# Designing a minibinder against the Spo0A C-terminal domain

Our target is a sporulation initiation factor Spo0A C-terminal domain-containing protein from Eubacteriales.

Here is the target sequence: MSKIFINVGIPPHIKGYNFLREGVKMAVEDPEIINNITKRLYPSIGEKYNTTASKVERAIRHAIEVAWNRGRIETINSILGVRAYIGAEKPTNGEFIALVADKMLLEQTD

And here is the minibinder we start from: SIDLSEEQREALRKILRRFEFWVLLLAGGDGTRRMSRYYFREIAEEIARRLGISYEDAERVLEEYIRRLRQ

The two are predicted to dock like this:
Amino acid sequence: MSKIFINVGIPPHIKGYNFLREGVKMAVEDPEIINNITKRLYPSIGEKYNTTASKVERAIRHAIEVAWNRGRIETINSILGVRAYIGAEKPTNGEFIALVADKMLLEQTD
Amino acid sequence: SIDLSEEQREALRKILRRFEFWVLLLAGGDGTRRMSRYYFREIAEEIARRLGISYEDAERVLEEYIRRLRQ
């Protein structure tokens, strides 16, 4: 997991990095959380890190924007094994978490 | 509604589990994002291939499943 985030350009020292790691773990354990991000994912991470769901959402969005602004789009597609082109459209928090969770599940079953 | 054999239903179930995150994202969204359109097409193509049905019928099968997820 850590190599995925670093290689797509998410700095490990920013708050969103840890929130993303936790969010991906939760999605792997319970995929339906992807349809409940605002009501389940952000509040659950907020509880664990003693912060608000709103701050969690913003920190994750910022981390994804950092990676996007570093121009690593082709790297994101390559590392995540994405069959969708995302270079014209920045991924949402839910899309990015789903991409990483899908990659991790495929690696676990292999 | 498309009438599927038991073998086709089993293949469909396997496909939908493999793409579970993307199916869930499709159910939660309006389908206008490029990533959503791309994965919808990819899943429908796999359904058509594995079930031996037309792409158009595969789209309808997938759309019905997504609709049921939205309840």

Every structure and effect here comes from a model predicting and rating the interface, not from measurement.

## The binder's helices

We begin with Glu63Arg, a charge reversal in the binder's third helix, where the glutamate has no lasting contact with the target. The ranking hardly moves, so we keep the starting sequence as our working design. The arginine also stays clear of the target, and although contacts reshuffle around binder residues 30 to 33, those changes appear to cancel out.

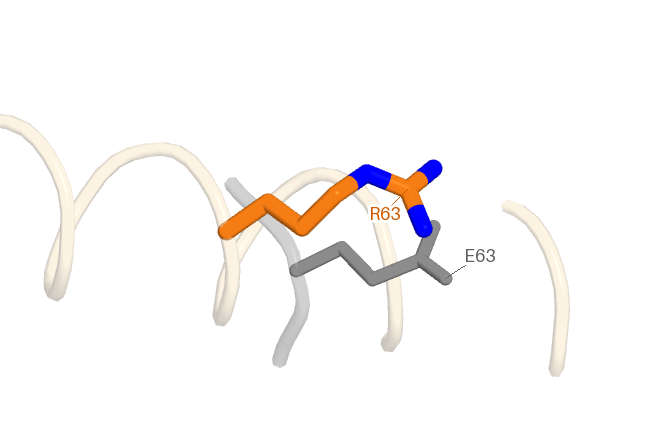
Glu63Arg, with the old side chain in gray and the new in orange; target residues, otherwise blue, are too distant to be drawn. Throughout, dashed lines are the polar contacts of just the one model drawn; the discussion ignores those that don't recur across predictions.

Round two is Phe19Leu, in the first helix, where the phenylalanine makes no consistent target contact. The modelled interaction gets weaker, and we keep Phe19. Leucine finds no partner either, and the small shifts near the target's Ala84 and Ala88 don't explain the loss.

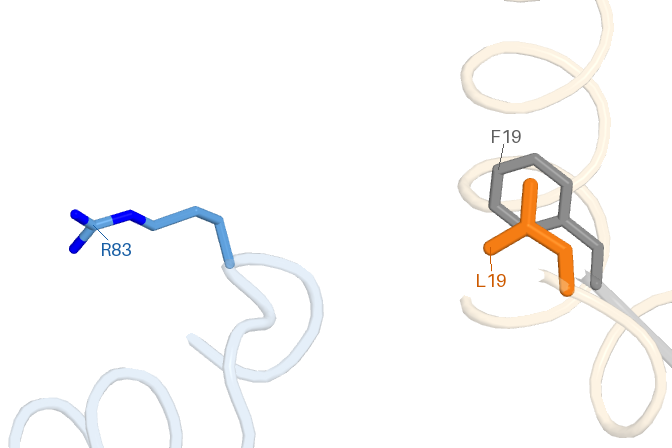
Phe19Leu, shown with the target's Arg83.

Now to the second helix, where Tyr38Phe removes the hydroxyl from a ring resting on the target's Ala84. The model sees essentially no difference, so the tyrosine stays. Phenylalanine still covers Ala84 and also reaches the target's Arg83, which suggests that the hydroxyl is dispensable.

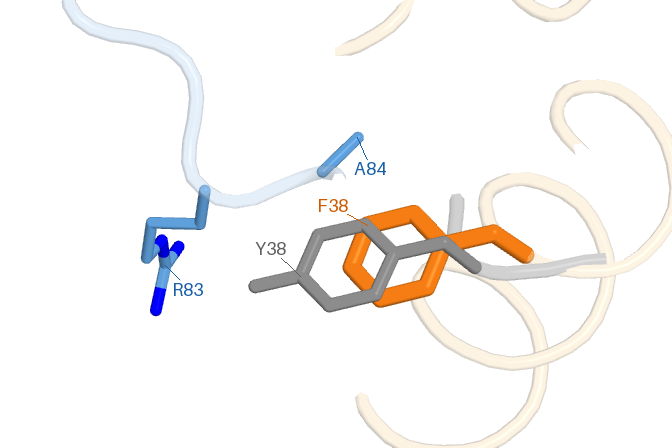
Tyr38Phe beside target residues Arg83 and Ala84.

At the same position, Tyr38Val swaps the ring on the target's Ala84 for a short, branched side chain. This variant ranks worse and is set aside. The model can't place it reliably, so we have no new contacts to read, but the comparison with phenylalanine suggests that a ring's reach and flat surface matter here.

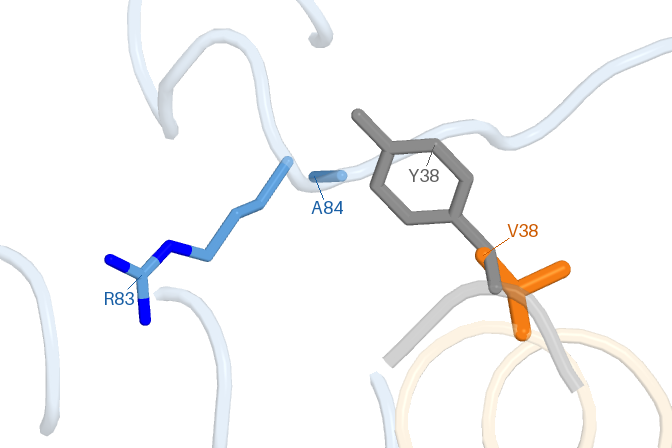
Tyr38Val, with the target's Arg83 and Ala84.

Back on the first helix, we try Leu24Glu. The leucine lies against the target's Pro31, Glu32 and Asn35, and its backbone hydrogen-bonds to that asparagine. The result is a large predicted loss, and Leu24 stays. No dependable binding arrangement emerges. Plausibly, glutamate gives up nonpolar packing while bringing a negative charge close to the target's Glu32.

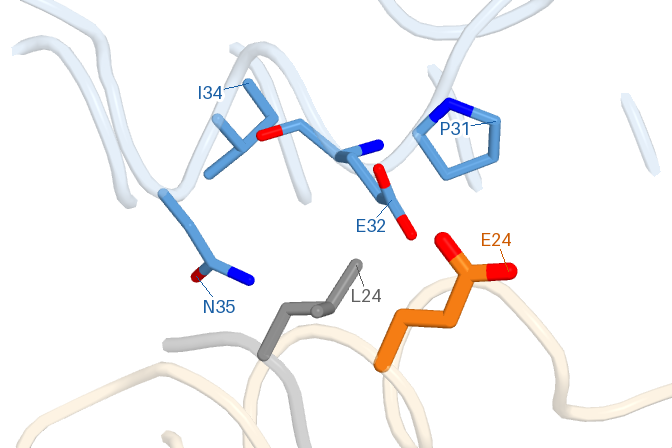
Leu24Glu among target residues Pro31, Glu32, Ile34 and Asn35.

Next door, Leu25Phe enlarges a side chain that sits on the target's Ile34 and Glu95. By the model, this variant is less likely to bind, so we leave it behind. Its position on the target is uncertain, and we can only infer that a rigid ring fits this spot less well than leucine does.

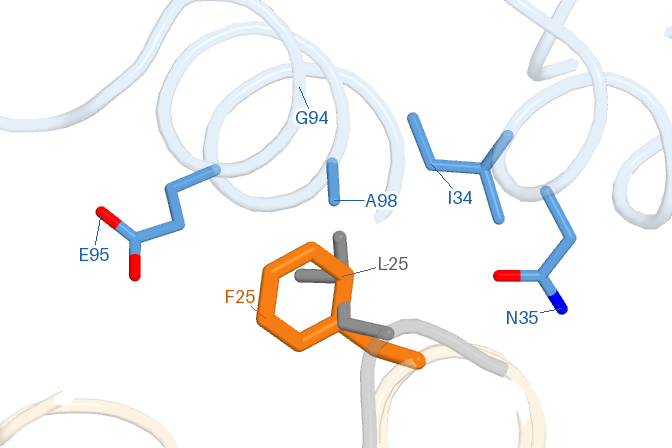
Leu25Phe, with the target's Ile34, Glu95 and Ala98 among its neighbors.

Round seven brings two substitutions, Arg18His/Glu42Leu. The binder's Arg18, on the first helix, only grazes the target's Asp102 and Leu106, while Glu42, on the second, has no regular partner across the interface. Together they are predicted to destabilize the complex, and neither is kept. Losing a positive charge near Asp102 could contribute, but without a trustworthy structure or separate tests, we can't assign the blame.

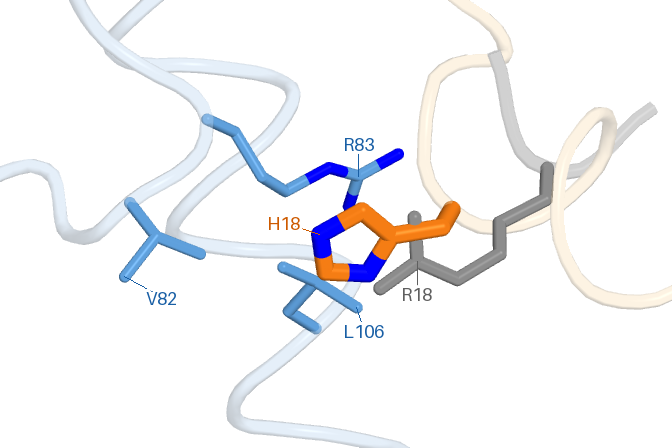
Arg18His, shown with target residues Val82, Arg83 and Leu106.

Ile43Val trims one carbon from a second-helix residue that has no stable contact with the target. Here the modelled interaction gets stronger, and Val43 enters the working design. The valine doesn't engage the target either, but the binder's Tyr39, one helical turn away, now rests on the target's Leu99. Perhaps the smaller side chain lets the helix settle differently, helping the interface indirectly.

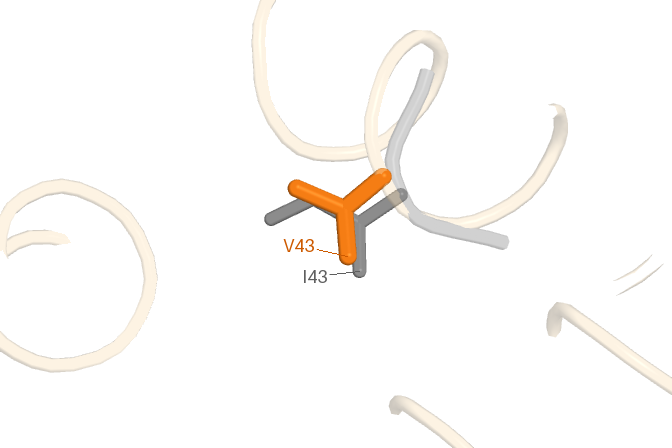
Ile43Val, with no target residue near enough to draw.

## The connecting loop and its flanks

Next comes Leu25Val/Thr32Arg. In the working design, Leu25 touches the target's Ile34, Glu95 and Ala98, whereas Thr32, in the loop between the first two helices, makes no persistent contact. The pair ranks far worse and is dropped. The model settles on no clear docking. Valine may be too short to fill the leucine's place, though the new arginine could be responsible as well.

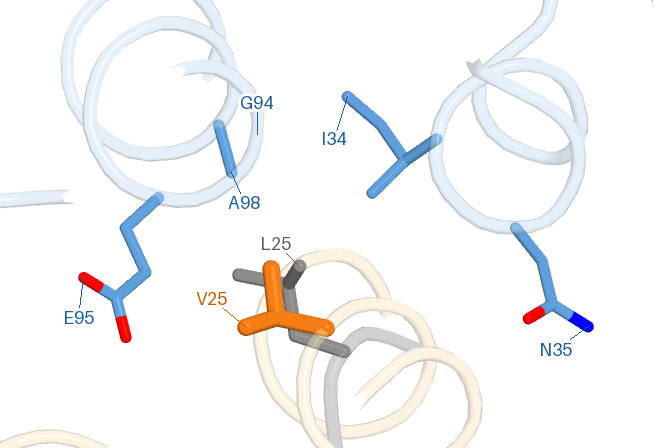
Leu25Val near the target's Ile34, Glu95 and Ala98.

In round ten, Ala27Ile/Tyr39Trp adds bulk to both helices flanking the loop. The binder's Ala27 has no firm target contact, and its Tyr39 leans on the target's Leu99. The modelled interaction becomes much weaker, so we keep neither substitution. Isoleucine merely brushes the target's Asn35, and tryptophan only skims its Val82. Lost packing on Leu99 is a reasonable suspect, but the two effects aren't separated.

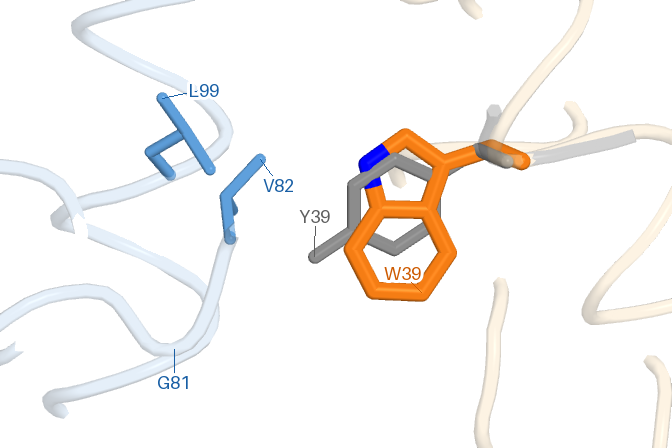
Tyr39Trp, with target residues Gly81, Val82 and Leu99.

Now consider Asp30Ile/Met35Leu. The loop's Asp30 has no settled partner on the target, while Met35, in the second helix, lies across the target's Ala84 and Glu95. By the model, this variant is far less likely to bind, and the working design stands. Its placement is too uncertain to give us contacts. Branched leucine might fit poorly where flexible methionine lay, or the loop might resist losing its aspartate.

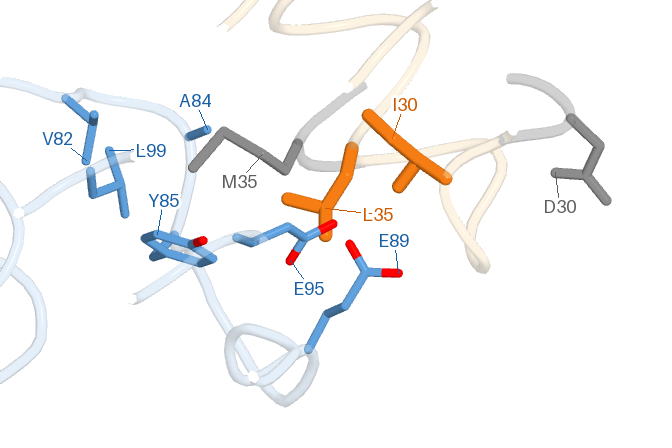
Asp30Ile/Met35Leu laid onto the earlier design's pose, with target residues including Ala84, Glu95 and Leu99.

Round twelve is Trp22Arg/Gly28Ser. On the first helix, Trp22 makes only glancing contact with the target's Leu99 and Asp102, and the loop's Gly28 just reaches the target's Asn35. We get a predicted loss, and the pair is not carried forward. Yet the arginine forms a salt bridge with Asp102, and the serine meets Asn35 with packing and a backbone hydrogen bond. Meanwhile, the binder's Arg18 loses its own bridge to Asp102, and Leu24 loses its hydrogen bond to Asn35. The newcomers seem to take over existing partners, though that exchange alone doesn't explain the loss.

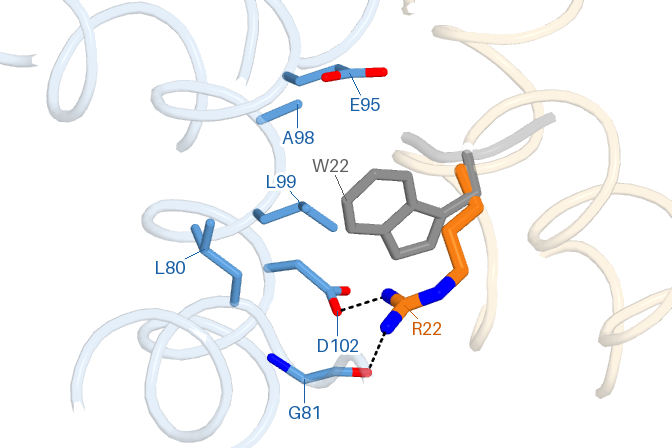
Trp22Arg, with the target's Ala98, Leu99 and Asp102 among the residues drawn.

What about Asp30Ile by itself? The aspartate, remember, has no steady hold on the target in this working design. The substitution is predicted to destabilize the complex severely, and we set it aside. Again there is no reliable placement. So this change suffices for a large loss without Met35Leu, perhaps because the loop, with its present sequence, depends on aspartate for its shape.

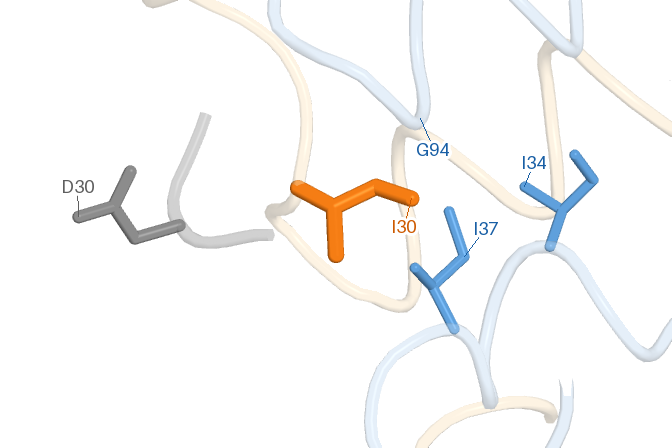
Asp30Ile laid onto the earlier design's pose, beside the target's Ile34, Ile37 and Gly94.

## Position 22 and the middle of the loop

Round fourteen combines Trp22Arg/Gly31Leu. The tryptophan lightly touches the target's Leu99 and Asp102, and the loop's Gly31 has no sustained target contact. This pair ranks better, and both substitutions join Val43 in the working design.

The binder shifts on the target. Its Arg22 lies against the target's Asp102 and forms a salt bridge with it, while Leu31 finds no regular partner. The binder's Phe19 now meets the target's Leu106, Asp30 meets the target's Asn35, and Thr32 hydrogen-bonds to the target's Glu95. Some contacts go, including the bridge from Arg18 to Asp102. Since Trp22Arg also appears in a losing pair, context seems to matter: replacing a flexible glycine may steer the loop toward this new arrangement.

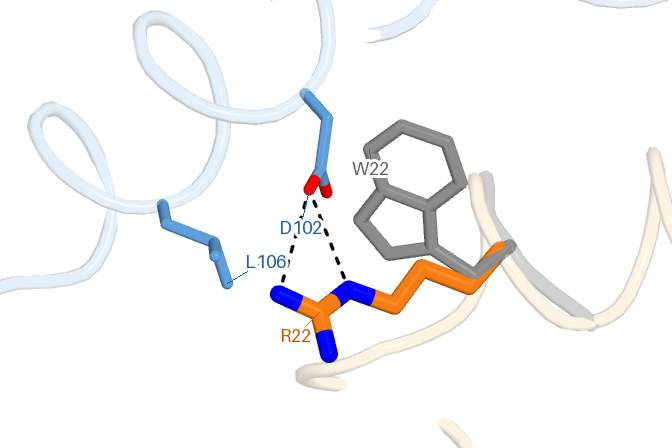
Trp22Arg with the target's Asp102 and Leu106, the old binder laid onto the new pose.

With the binder's Asp30 now resting on the target's Asn35, Asp30Glu keeps the charge and adds one methylene group. The predicted loss is large, and glutamate is not retained. It still touches Asn35, so the contacts offer no explanation. Even a chemically conservative substitution can matter greatly to the model.

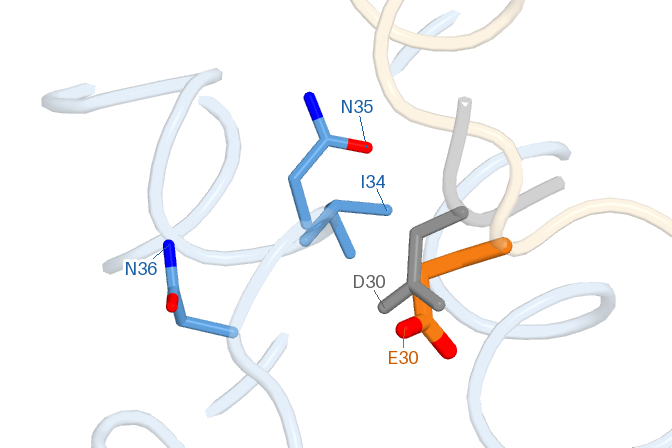
Asp30Glu alongside target residues Ile34, Asn35 and Asn36.

Then Asp30Ile comes up again, this time replacing an aspartate that touches the target's Asn35, in a binder carrying Arg22 and Leu31. It is predicted to stabilize the complex, and Ile30 goes into the working design.

The isoleucine settles on the target's Gly94, where the lack of a side chain can leave room for a nonpolar group. The binder's Leu24 and Leu25 pick up the target's Glu32 and Ala98, respectively, and Thr32 adds a backbone hydrogen bond to the target's Glu95. In exchange, the binder's Arg34 lets go of the target's Tyr85, Glu89 and Lys90. Why the reversal from round thirteen? Probably the shift that comes with Trp22Arg/Gly31Leu puts this position where isoleucine can be useful.

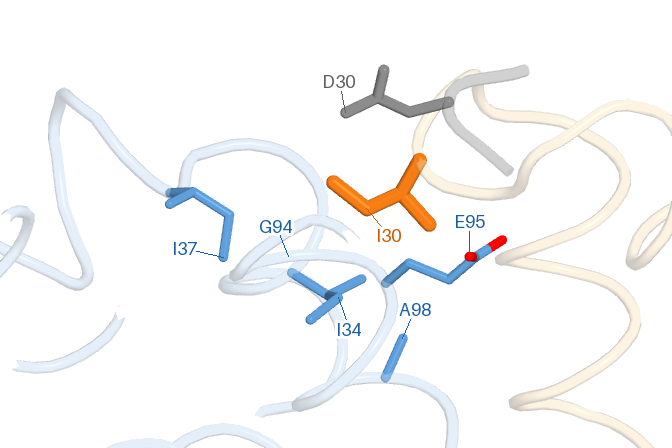
Asp30Ile near the target's Ile34, Ile37 and Gly94, the old binder laid onto the new pose.

Ile30Val/Tyr38Asn shrinks two side chains: the loop isoleucine on the target's Gly94, and the second-helix tyrosine, now against the target's Val82 and Arg83. The modelled interaction weakens, so the working design is unchanged. Valine keeps Gly94 and adds the target's Ile34, but asparagine scarcely reaches the target's Ala84, and the binder's Met35 and Tyr39 each lose a contact. That points toward the missing ring, in line with Tyr38Val, although the pair doesn't isolate it.

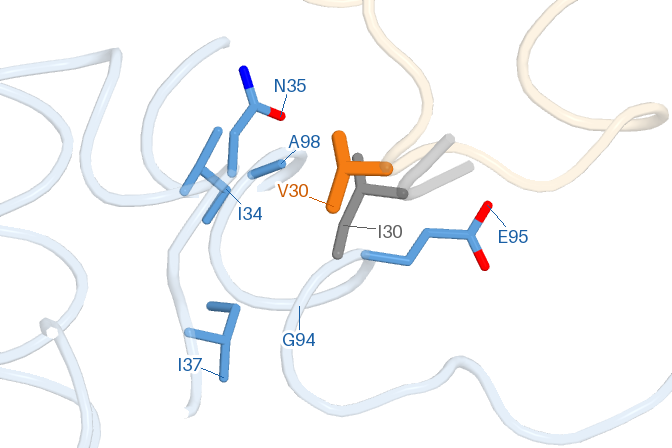
Ile30Val, with target residues including Ile34, Ile37 and Gly94.

Arg22Trp puts the original tryptophan where the arginine now packs and pairs charges with the target's Asp102. This variant ranks far worse, and Arg22 stays. The model can no longer dock the binder with confidence. Because this is a single substitution, it shows that arginine is strongly preferred over tryptophan in this background, most likely for its salt bridge.

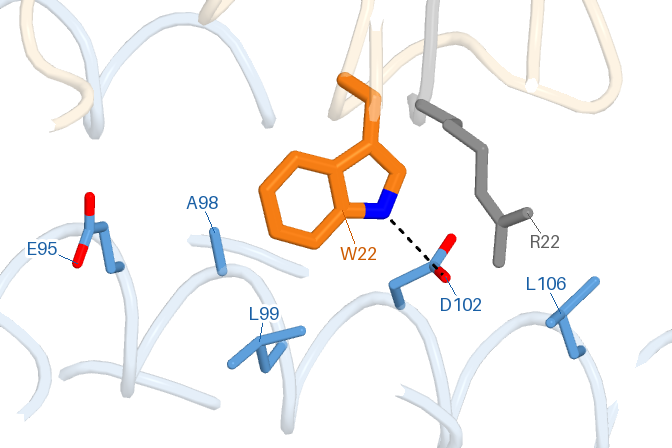
Arg22Trp, with the target's Leu99, Asp102 and Leu106 among the residues shown.

## The whole interface

The best design overall comes from round sixteen and carries Trp22Arg/Asp30Ile/Gly31Leu/Ile43Val. It ranks far better than the starting design, and its interface is confidently predicted.

Here is its sequence: SIDLSEEQREALRKILRRFEFRVLLLAGGILTRRMSRYYFREVAEEIARRLGISYEDAERVLEEYIRRLRQ

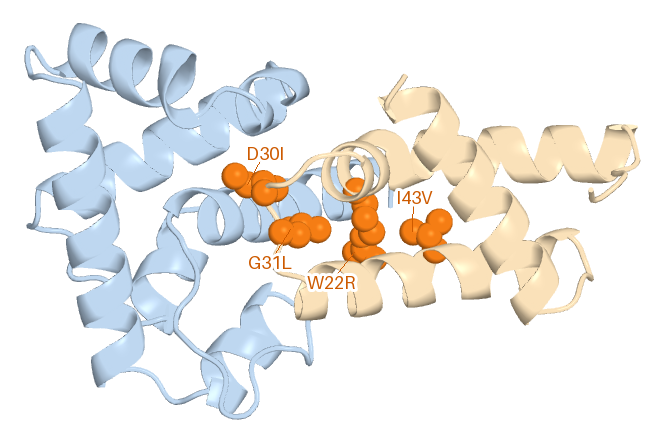
The final complex, with the target pale blue, the binder pale orange and the side chains that differ from the start as orange spheres.

So what does this target want from a binder? The predictions favor a nonpolar face on the first helix. The binder's Phe21, never varied here, spans the target's Pro31, Ile34, Ala98, Ala101, Asp102 and Leu105. Leucines at 24 and 25 extend that patch, and Phe19 covers the target's Leu106. Alongside, positive side chains meet the target's acids, with Arg22 on Asp102 and Arg18 on Asp110.

In the loop, the model favors isoleucine at 30 against the target's Gly94, but only in the background with Arg22 and Leu31, while Thr32 supplies hydrogen bonds to the target's Glu95. On the second helix, Met35 and the aromatic rings at 38 and 39 together cover the target's Val82 to Tyr85 and its Leu99, with Val43 apparently helping indirectly.

The predictions argue against glutamate at 24 or 30, phenylalanine at 25, tryptophan back at 22, and giving up the rings at 19 or 38. Valine at 25, leucine at 35 and tryptophan at 39 appear only in losing pairs, so those warnings are less certain. Above all, the preference at position 30 depends on the rest of the design, so a loop substitution is worth another look whenever the modelled binder shifts on its target.